The target is a transcriptional regulator of the MerR family, from a Bacteroidota bacterium; proteins of this family bind DNA and switch genes on or off. The sequence shown may be only one domain of it.

Target sequence: MQDLISQDECCVQYNIESSFIQALGEYGLLEITTVAETTYVHAEQLHELEKFIRLHYDLNINMEGIDAIAHLLSKVQNLQQKNNYLRRRLLVLGDDEDIV

The binder is a nanobody, a single antibody domain that reaches its target mainly through three loops, CDR1, CDR2 and CDR3.

Starting binder sequence: QVQLQESGGGLVQAGGSLRLSCKASGITDGIDSITWYRQAPGKERELVALITGSGFTFTVDSVKGRFTISRDNVQNTVYLEMNNLKPEDTAVYYCNAERGFFGESYWGQGTQVTVSS

Backbone model:
């Protein structure tokens, strides 16, 4: 609730189109909340929004490309989590004295 | 690895001021955002203020006008200036850092702020 920032403020701050924020919401890349007919972005997602802005406005990547990149990043994060889990298991096994 | 160290907490009387620091160390290139949270005993951790990689700042309504967040990119340090402190601001204050395009997240251990009436 208290962590909401309006779409209009985001557009002014970043010099971007409201249609871009709306497209991010439609693709499920950004959580959008509507309160009393005003559209809001969660302040904690501003770092993600800034990444999407760089992809779109600085690198000229279209929405389909941004969606593909977001999917690949999710996959990398999942693989990193699995890797960290396996490494922790190996360290525990390697750090345990042979009980037997 | 990125490590975060909060400092500047303490005991202060209502109406007083404190400046919190969140200093990042380790591999610190690519820190995109720093967020301050606070947690009072028995309550959920709540957002207080944040500053993004582009320098955009946000503060929640309950502290707007009293707290100011700023960043020194050379020092990799973020400050939270807390003015006109109230007893309800009493909490452990944590900083959280987001790093790199993958959104890696790091937390400090927290610093206690106590505001006496």
């Amino acid at each position: 609730m208290q962590d909401l920032i309006s779409q209009d403020e985001c557009c002014v701050q970043y010099n971007i189109e409201s249609s871009f924020i709306q497209a991010l919401g439609e693709y499920g890349l950004l959580e959008i909340t509507t309160v009393a007919e005003t559209t809001y972005v969660h302040a904690e997602q501003l770092h993600e929004l800034e990444k999407f802005i760089r992809l779109h406005y600085d690198l000229n990547i279209n929405m389909e490309g941004i969606d593909a990149i977001a999917h690949l990043l999710s996959k990398v994060q999942n693989l990193q989590q699995k890797n960290n889990y396996l490494r922790r298991r190996l360290l525990v096994l390697g750090d345990d004295e042979d009980i037997v | 690895q990125v490590q975060l160290q909060e400092s500047g907490g303490g005991l202060v009387q209502a109406g007083g001021s404190l400046r919190l620091s969140c200093k990042a160390s380790g591999i610190t290139d690519g820190i995109d955002s720093i967020t301050w949270y606070r947690q009072a005993p028995g309550k959920e951790r709540e957002l207080v203020a944040l500053i993004t990689g582009s320098g955009f700042t946000f503060t929640v309504d309950s502290v707007k006008g009293r707290f100011t967040i700023s960043r020194d990119n050379v020092q990799n340090t973020v400050y939270l200036e807390m003015n006109n402190l109230k007893p309800e601001d009493t909490a452990v204050y944590y900083c959280n850092a987001e790093r790199g395009f993958f959104g890696e997240s790091y937390w400090g251990q927290g610093t206690q702020v106590t505001v006496s009436s």

Residues are numbered sequentially along each chain, not by an antibody scheme.

The site on the target is mostly helical. It mixes acids (E9, E44, E50), bases (K51, R54) and greasy side chains (L46, L55, I69, L73, V76), with a short strand, L4 and I5, at one edge. Every structure and outcome here is computed, and no experiment stands behind any of them.

Each step mutates the running best, the strongest design so far by prediction, and a mutation is carried forward only if the prediction improves.

## Step 1: G100->Y

Problem: G100 sits in the binder's CDR3 and has no side chain. What happens when it gains a large aromatic one?

Solution: With G100->Y, the binder is predicted to bind more weakly, so the running best stays as it was. G100 gives a backbone hydrogen bond to the target's K51. Y100 loses it and only grazes H47 and K51. Nearby, the binder's F102 loses its packing on L73 and its backbone hydrogen bond to Q77. The likely reason is bulk: the loop seems to have little room for a large side chain here.

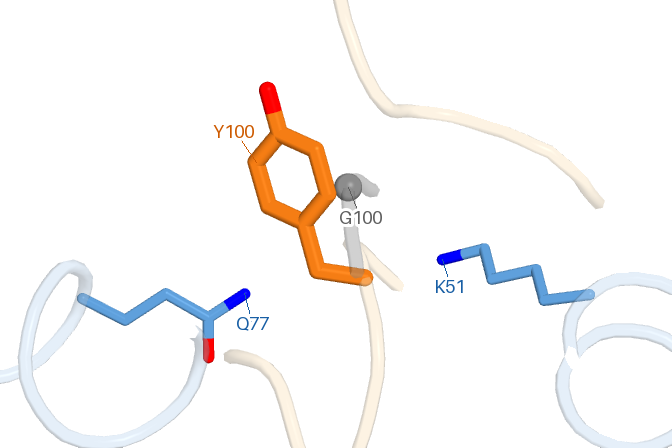
Close-up of G100->Y near target residues K51 and Q77, with the old side chain gray, the new one orange and the target blue; the old binder is laid onto the new pose. Dashes in these pictures mark polar contacts in a single prediction; only those that persist from model to model count as bonds in the text.

## Step 2: D32->F with F101->Y

Problem: D32 is an acid in CDR1, and F101 is an aromatic in CDR3. Can D32 become aromatic while F101 gains a hydroxyl?

Solution: D32->F and F101->Y together are predicted to bind far more weakly, and neither is kept. In the running best, D32 lies at the edge of contact with the target's K51 and R54, while F101 packs on K51, L55 and L73 and makes a backbone hydrogen bond to K51. The pair yields no reliable predicted pose, so there are no new contacts to read. Losing a negative charge near two bases may hurt, but the pair cannot say which mutation matters.

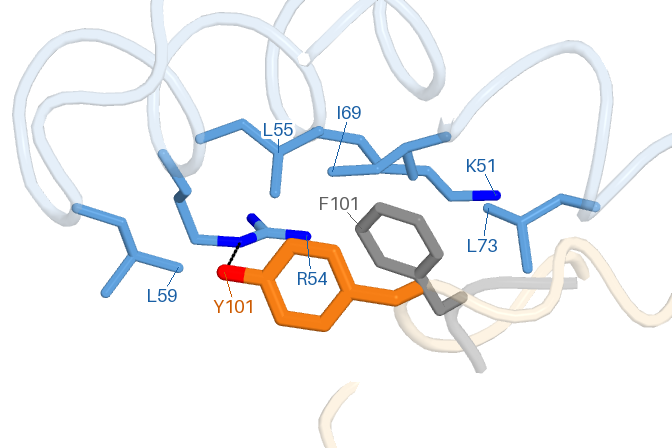
Close-up of F101->Y near target residues K51, R54, L55, L59, I69 and L73.

## Step 3: F58->V with F101->Y

Problem: F101->Y returns, now beside F58->V, which trims an aromatic in CDR2. Does the new partner change the answer?

Solution: It does: this pair is predicted to bind about as tightly as the running best, which stays unchanged. F58 packs on the target's D3, L4, I5 and A43; V58 keeps only I5. Y101 packs on R54, L55, D58 and L59 as the whole pose shifts. The binder's Y37 and L47 lose their contacts with E44 and D3, while S33 gains a backbone hydrogen bond to E50. D32 now packs on E50, an awkward meeting of like charges. Gains and losses seem to offset each other, and F101->Y is evidently not ruinous in every setting.

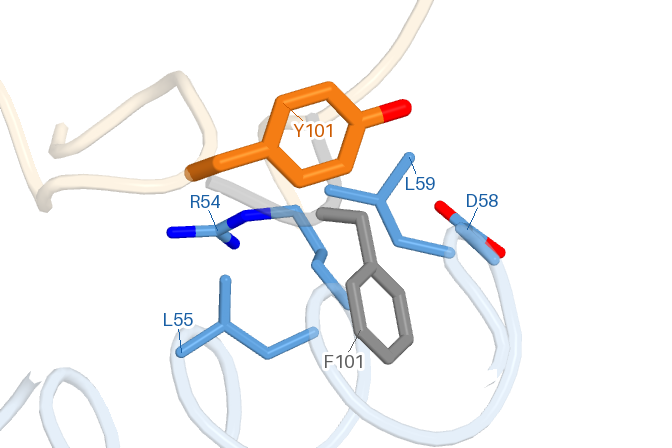
Close-up of F101->Y near target residues R54, L55, D58 and L59, with the old binder laid onto the new pose.

## Step 4: S54->N

Problem: S54, in CDR2, is small and polar. Is asparagine, polar but larger, a fair substitute?

Solution: S54->N is predicted to bind far more weakly, and the running best stands. S54 holds the target's E50 twice, through its backbone and through its side chain. With N54 no trustworthy pose emerges. Since asparagine can also form hydrogen bonds, lost polarity is a poor explanation; its extra size is a likelier one.

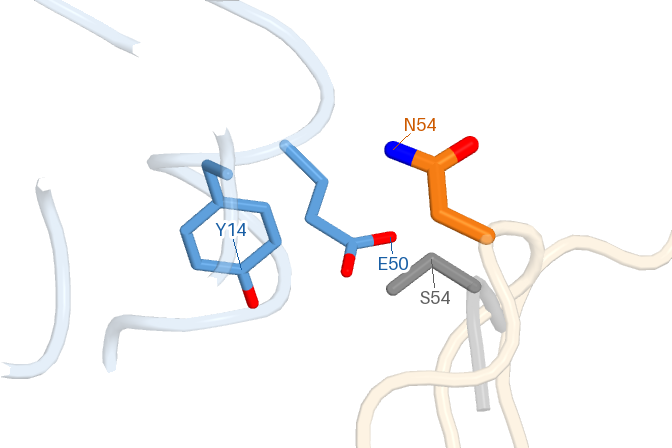
Close-up of S54->N near target residues Y14 and E50.

## Step 5: F102->L

Problem: F102 is an aromatic near the tip of CDR3. Does this spot need a ring, or just something greasy?

Solution: F102->L leaves predicted binding about the same, so it is not carried forward. F102 packs on the target's L73 and makes a backbone hydrogen bond to Q77. L102 loses that bond but packs on both L73 and V76. Leucine is hydrophobic too, which probably explains why it can stand in for the ring.

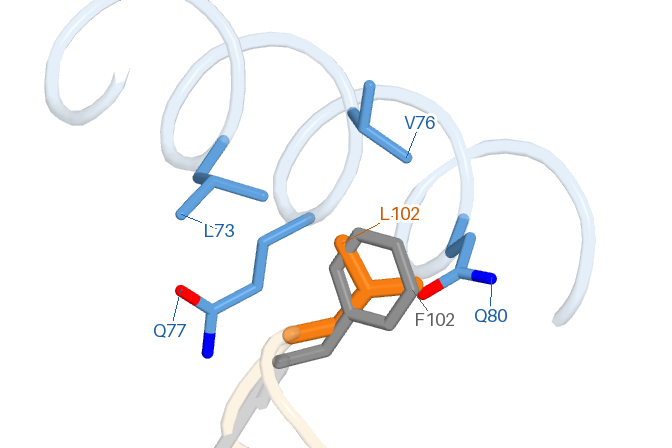
Close-up of F102->L near target residues L73, V76, Q77 and Q80.

## Step 6: L50->V with T52->M

Problem: Both residues belong to CDR2. L50->V shortens a greasy side chain, and T52->M swaps a small polar one for a long, greasy one. Can the loop absorb both?

Solution: The pair is predicted to bind far more weakly, and the running best is unchanged. L50 packs on the target's A43. T52 packs on L46 and E50 and hydrogen-bonds to E50. The double mutant gives no dependable pose. Methionine lacks threonine's hydroxyl, so a lost bond to E50 may be part of the cause, though L50->V could share the blame.

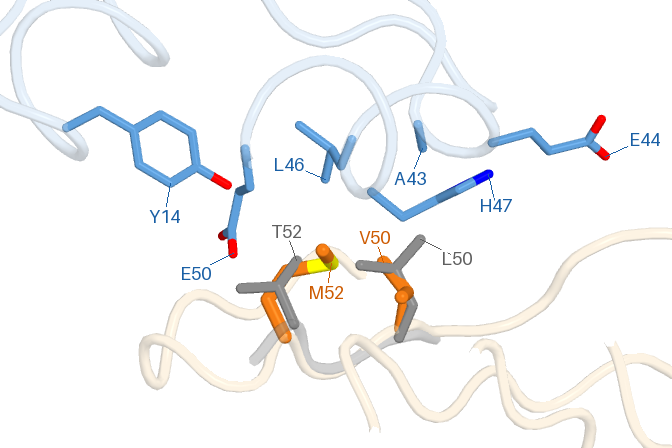
Close-up of T52->M and L50->V near target residues Y14, A43, E44, L46, H47 and E50.

## Step 7: T52->Q

Problem: Now T52 changes alone, to glutamine, which is long but still polar. Does keeping the polarity rescue the position?

Solution: No; T52->Q is predicted to bind far more weakly, and T52 stays. The contacts at stake are the same, packing on the target's L46 and E50 and a hydrogen bond to E50, and again no firm pose replaces them. Glutamine can hydrogen-bond, so polarity alone seems not to be enough. Both replacements tried here are longer than threonine, which suggests that space is tight.

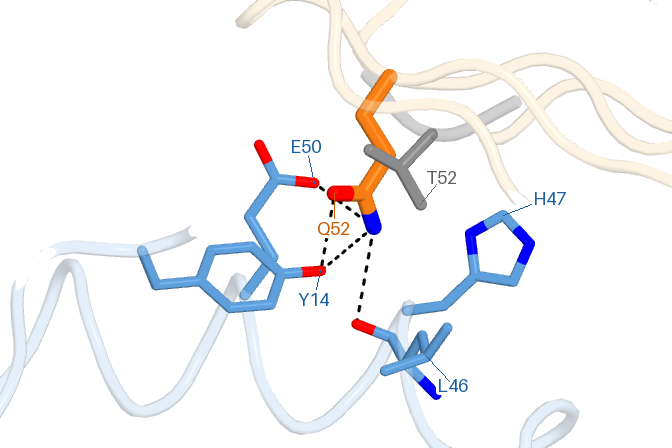
Close-up of T52->Q near target residues Y14, L46, H47 and E50.

## Step 8: D32->W with F58->I

Problem: D32 in CDR1 becomes a large aromatic, while F58 in CDR2 becomes a branched aliphatic. Will the interface hold?

Solution: D32->W with F58->I is predicted to bind far more weakly, and neither is kept. D32 only skims the target's K51 and R54, whereas F58 packs on D3, L4, I5 and A43. No convincing pose is found for the pair. As with D32->F, an acid near two bases has given way to a neutral ring, a plausible weakness, but F58->I changed at the same time.

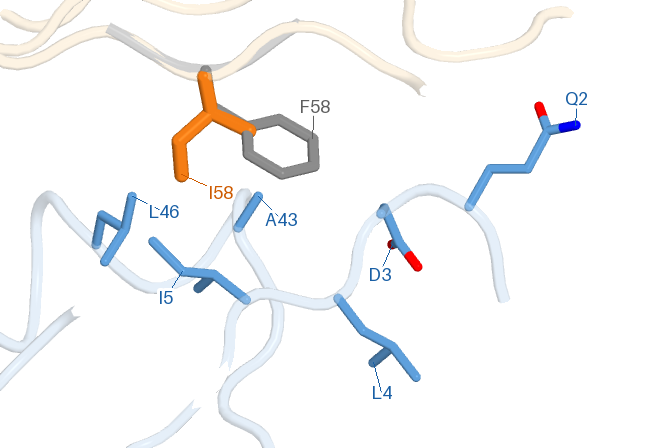
Close-up of F58->I near target residues Q2, D3, L4, I5, A43 and L46, with the variant laid onto the earlier design's pose.

## Step 9: R99->I with E104->L

Problem: R99 and E104 are charged CDR3 residues with no steady contact with the target. What if both turn greasy?

Solution: R99->I with E104->L is predicted to bind more tightly, so both mutations enter the running best. I99 still makes no steady contact, but L104 packs on the target's Q77 and Q80. Elsewhere, the binder's E98 forms a salt bridge with K51, L47 packs on E44, and F101 trades L55 for R54. The costs are F56's packing on I5 and G100's backbone hydrogen bond to K51. The new nonpolar contact at 104 probably helps, though the two mutations were never separated.

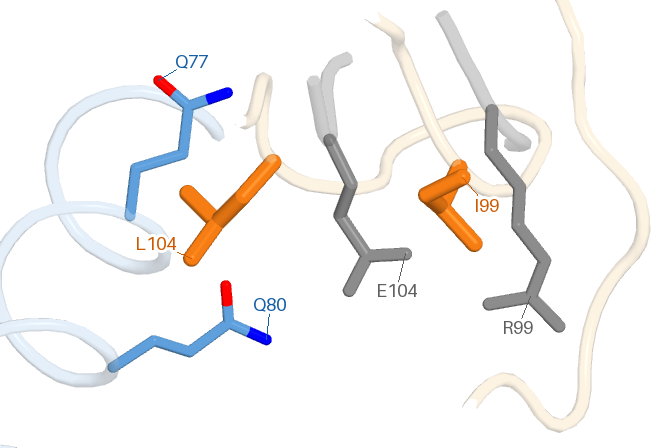
Close-up of E104->L and R99->I near target residues Q77 and Q80.

## Step 10: F56->Q with L104->V

Problem: F56, in CDR2, becomes polar, and the new L104 is trimmed to valine. Are these gentle changes?

Solution: The pair is predicted to bind more weakly, and the running best keeps F56 and L104. F56 packs on the target's Q13 and L46. Q56 packs on Q13 and hydrogen-bonds to it, but loses L46. V104 still packs on Q77 and Q80, while the binder's S62 drops its hydrogen bond to Q2. A polar side chain is probably a poor partner for L46, though L104->V may contribute.

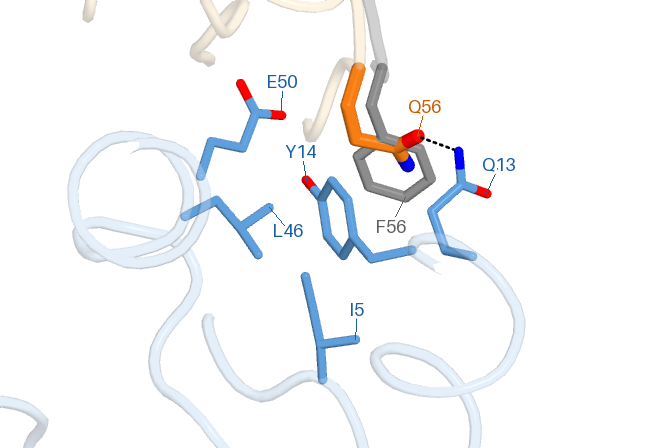
Close-up of F56->Q near target residues I5, Q13, Y14, L46 and E50.

## Step 11: D32->L with L50->R

Problem: CDR1 loses an acid through D32->L, and CDR2 gains a base through L50->R. Could new contacts repay the exchange?

Solution: They do not, for the pair is predicted to bind more weakly and is dropped. L32 packs on the target's K51 and R54, where D32 only brushed K51. R50 gives up A43, hydrogen-bonds to the backbone of E44 and to H47, and packs on H47. The pose shifts as well: the binder's L47 loses D3 and E44, and Y37 loses its packing on E44. A long, charged side chain likely fits this spot less well than leucine, and the new bonds evidently do not make up for it.

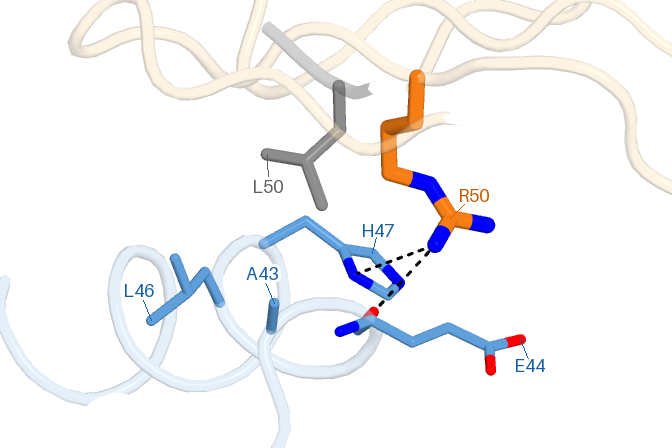
Close-up of L50->R near target residues A43, E44, L46 and H47.

## Step 12: E98->I

Problem: E98, in CDR3, holds a salt bridge with the target's K51. Is it worth giving up for a greasy side chain?

Solution: E98->I is predicted to bind more tightly and joins the running best. The salt bridge goes, and I98 packs on H47 instead. The binder's F56 now packs on I5 and Y14 too, and F101 regains L73 while losing R54. Nothing else was mutated, so the gain belongs to this change. Nonpolar packing probably suits the spot better than a charge, which must shed water to make its contact.

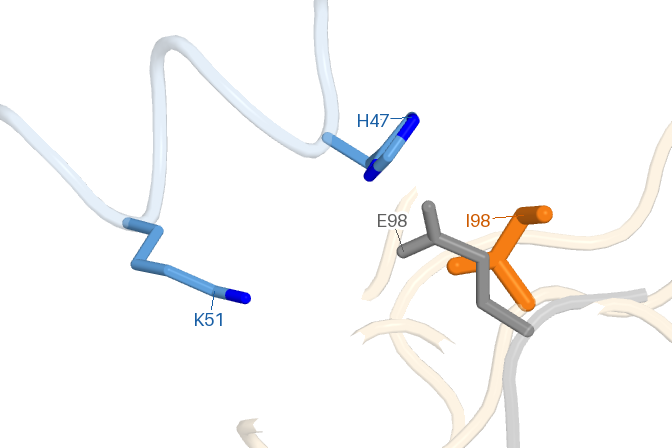
Close-up of E98->I near target residues H47 and K51.

## Step 13: F58->Q with G103->N

Problem: F58 in CDR2 becomes polar, and G103 in CDR3 gains a polar side chain. Can extra hydrogen bonds carry the design?

Solution: F58->Q with G103->N is predicted to bind more weakly, leaving the running best in place. N103 does hydrogen-bond to the target's E48 and K51. But Q58 keeps only I5 of the four residues F58 packs on, losing D3, L4 and A43, and the binder's L104 loses Q80. Glutamine is likely too polar for this greasy edge, though the pair leaves the share of each mutation open.

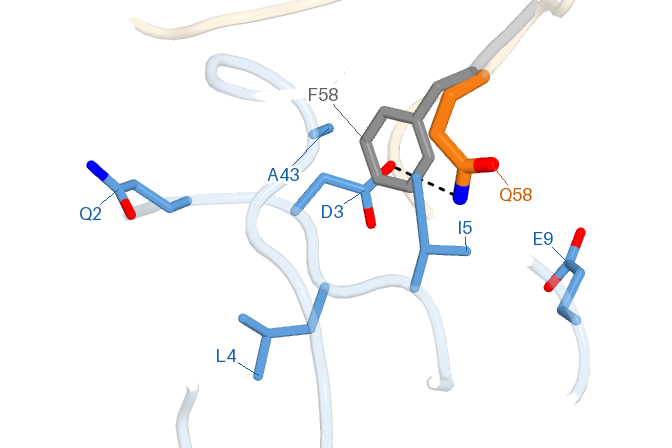
Close-up of F58->Q near target residues Q2, D3, L4, I5, E9 and A43.

## Step 14: G100->E with F101->W

Problem: These neighbors share CDR3. G100->E offers an acid near the target's K51, and F101->W enlarges a ring. Do they help?

Solution: Together they are predicted to bind more weakly, and neither is kept. E100 comes no closer to K51 than G100 did, at the fringe of contact. W101 keeps the backbone hydrogen bond to K51 and the packing on K51 and L73, and even adds L55. The contacts therefore do not explain the loss.

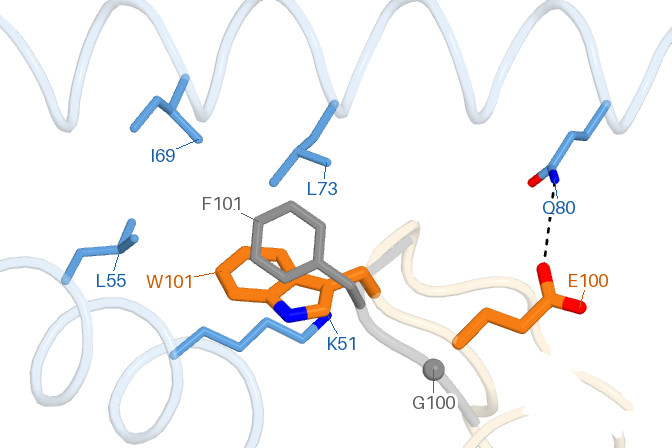
Close-up of F101->W and G100->E near target residues K51, L55, I69, L73 and Q80.

## Step 15: D32->E with F102->V

Problem: D32->E lengthens the CDR1 acid but keeps its charge, while F102->V shrinks a CDR3 ring. What does this pair do?

Solution: D32->E with F102->V is predicted to bind more tightly, and both are carried forward. D32 only grazes the target's H47, K51 and R54, whereas E32 forms a salt bridge with R54. V102 gives up L73, packs on V76 and Q77, and keeps the backbone hydrogen bond to Q77. The binder's L47 loses D3. The longer acid's opposite-charge pairing with R54 is a likely source of the gain, but F102->V cannot be ruled out.

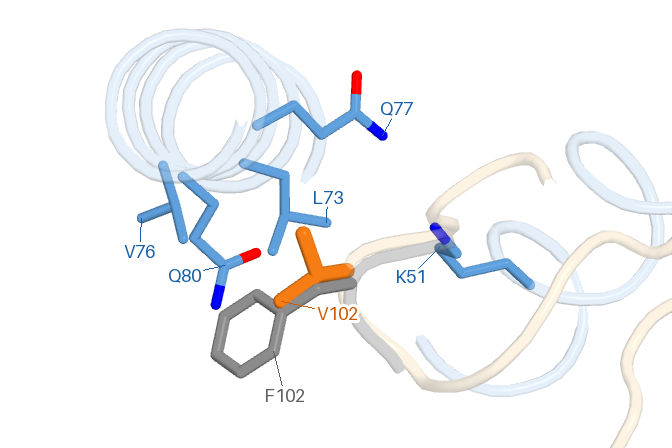
Close-up of F102->V near target residues K51, L73, V76, Q77 and Q80.

## Step 16: S33->A with F101->L

Problem: S33 in CDR1 loses its hydroxyl, and F101 in CDR3 swaps its ring for leucine. Is either feature essential?

Solution: The pair is predicted to bind about as tightly as the running best, which stays as it was. A33 sits as lightly against the target's H47 as S33 did. L101 keeps K51 and L73 but loses L55, I69 and the backbone hydrogen bond to K51, while the binder's L47 regains D3. Leucine remains hydrophobic, which may be why so little changes.

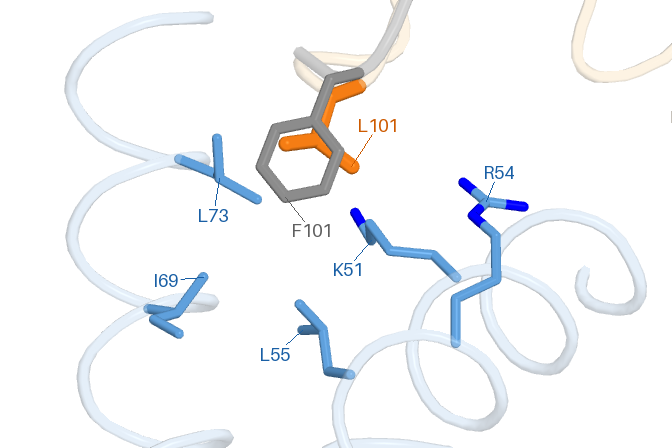
Close-up of F101->L near target residues K51, R54, L55, I69 and L73.

## The final design

The overall best is the design from step 15, carrying D32->E, E98->I, R99->I, F102->V and E104->L. It is predicted to bind far more tightly than the starting binder.

Final binder sequence: QVQLQESGGGLVQAGGSLRLSCKASGITDGIESITWYRQAPGKERELVALITGSGFTFTVDSVKGRFTISRDNVQNTVYLEMNNLKPEDTAVYYCNAIIGFVGLSYWGQGTQVTVSS

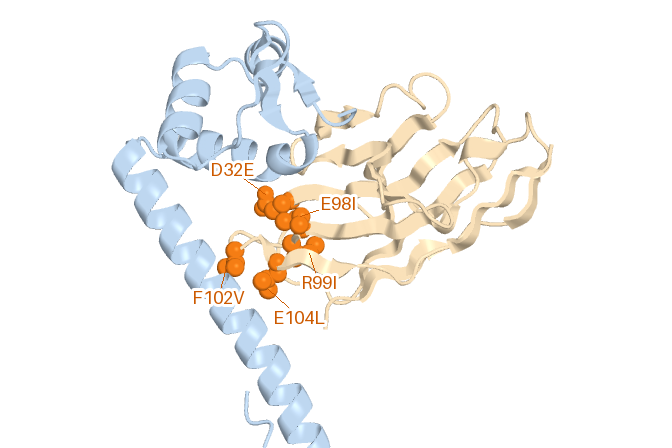
The whole final complex, with the target pale blue, the binder pale orange and the side chains that differ from the start shown as orange spheres.

## What this target wants from a binder

In CDR2, the predictions favor small polar residues at 52 and 54, where T52 and S54 hydrogen-bond to the target's E50. Larger replacements fared far worse, even polar ones tested alone. Phenylalanines at 56 and 58 cover the greasy patch around I5 and L46, and both glutamine swaps there came with weaker predictions, though always beside a second mutation. L50, against A43, was never improved upon.

In CDR3, the predictions favor nonpolar side chains. I98 against H47 is the clearest case, since it was tested alone. L104 on Q77 and Q80 and V102 on V76 and Q77 fit the same pattern, but their gains came in pairs. At 101, phenylalanine serves well, and leucine appears tolerable. Glycine looks best kept at 100, where tyrosine alone weakened the prediction.

In CDR1, an acid at 32 suits the neighboring bases, with glutamate reaching R54. Phenylalanine, tryptophan and leucine there all accompanied weaker predictions, again always in pairs.

What to avoid, then, is bulk at 52, 54 and 100, and polar side chains at 56 and 58. A new hydrogen bond is no guarantee either: several variants gained one and were still predicted to bind more weakly.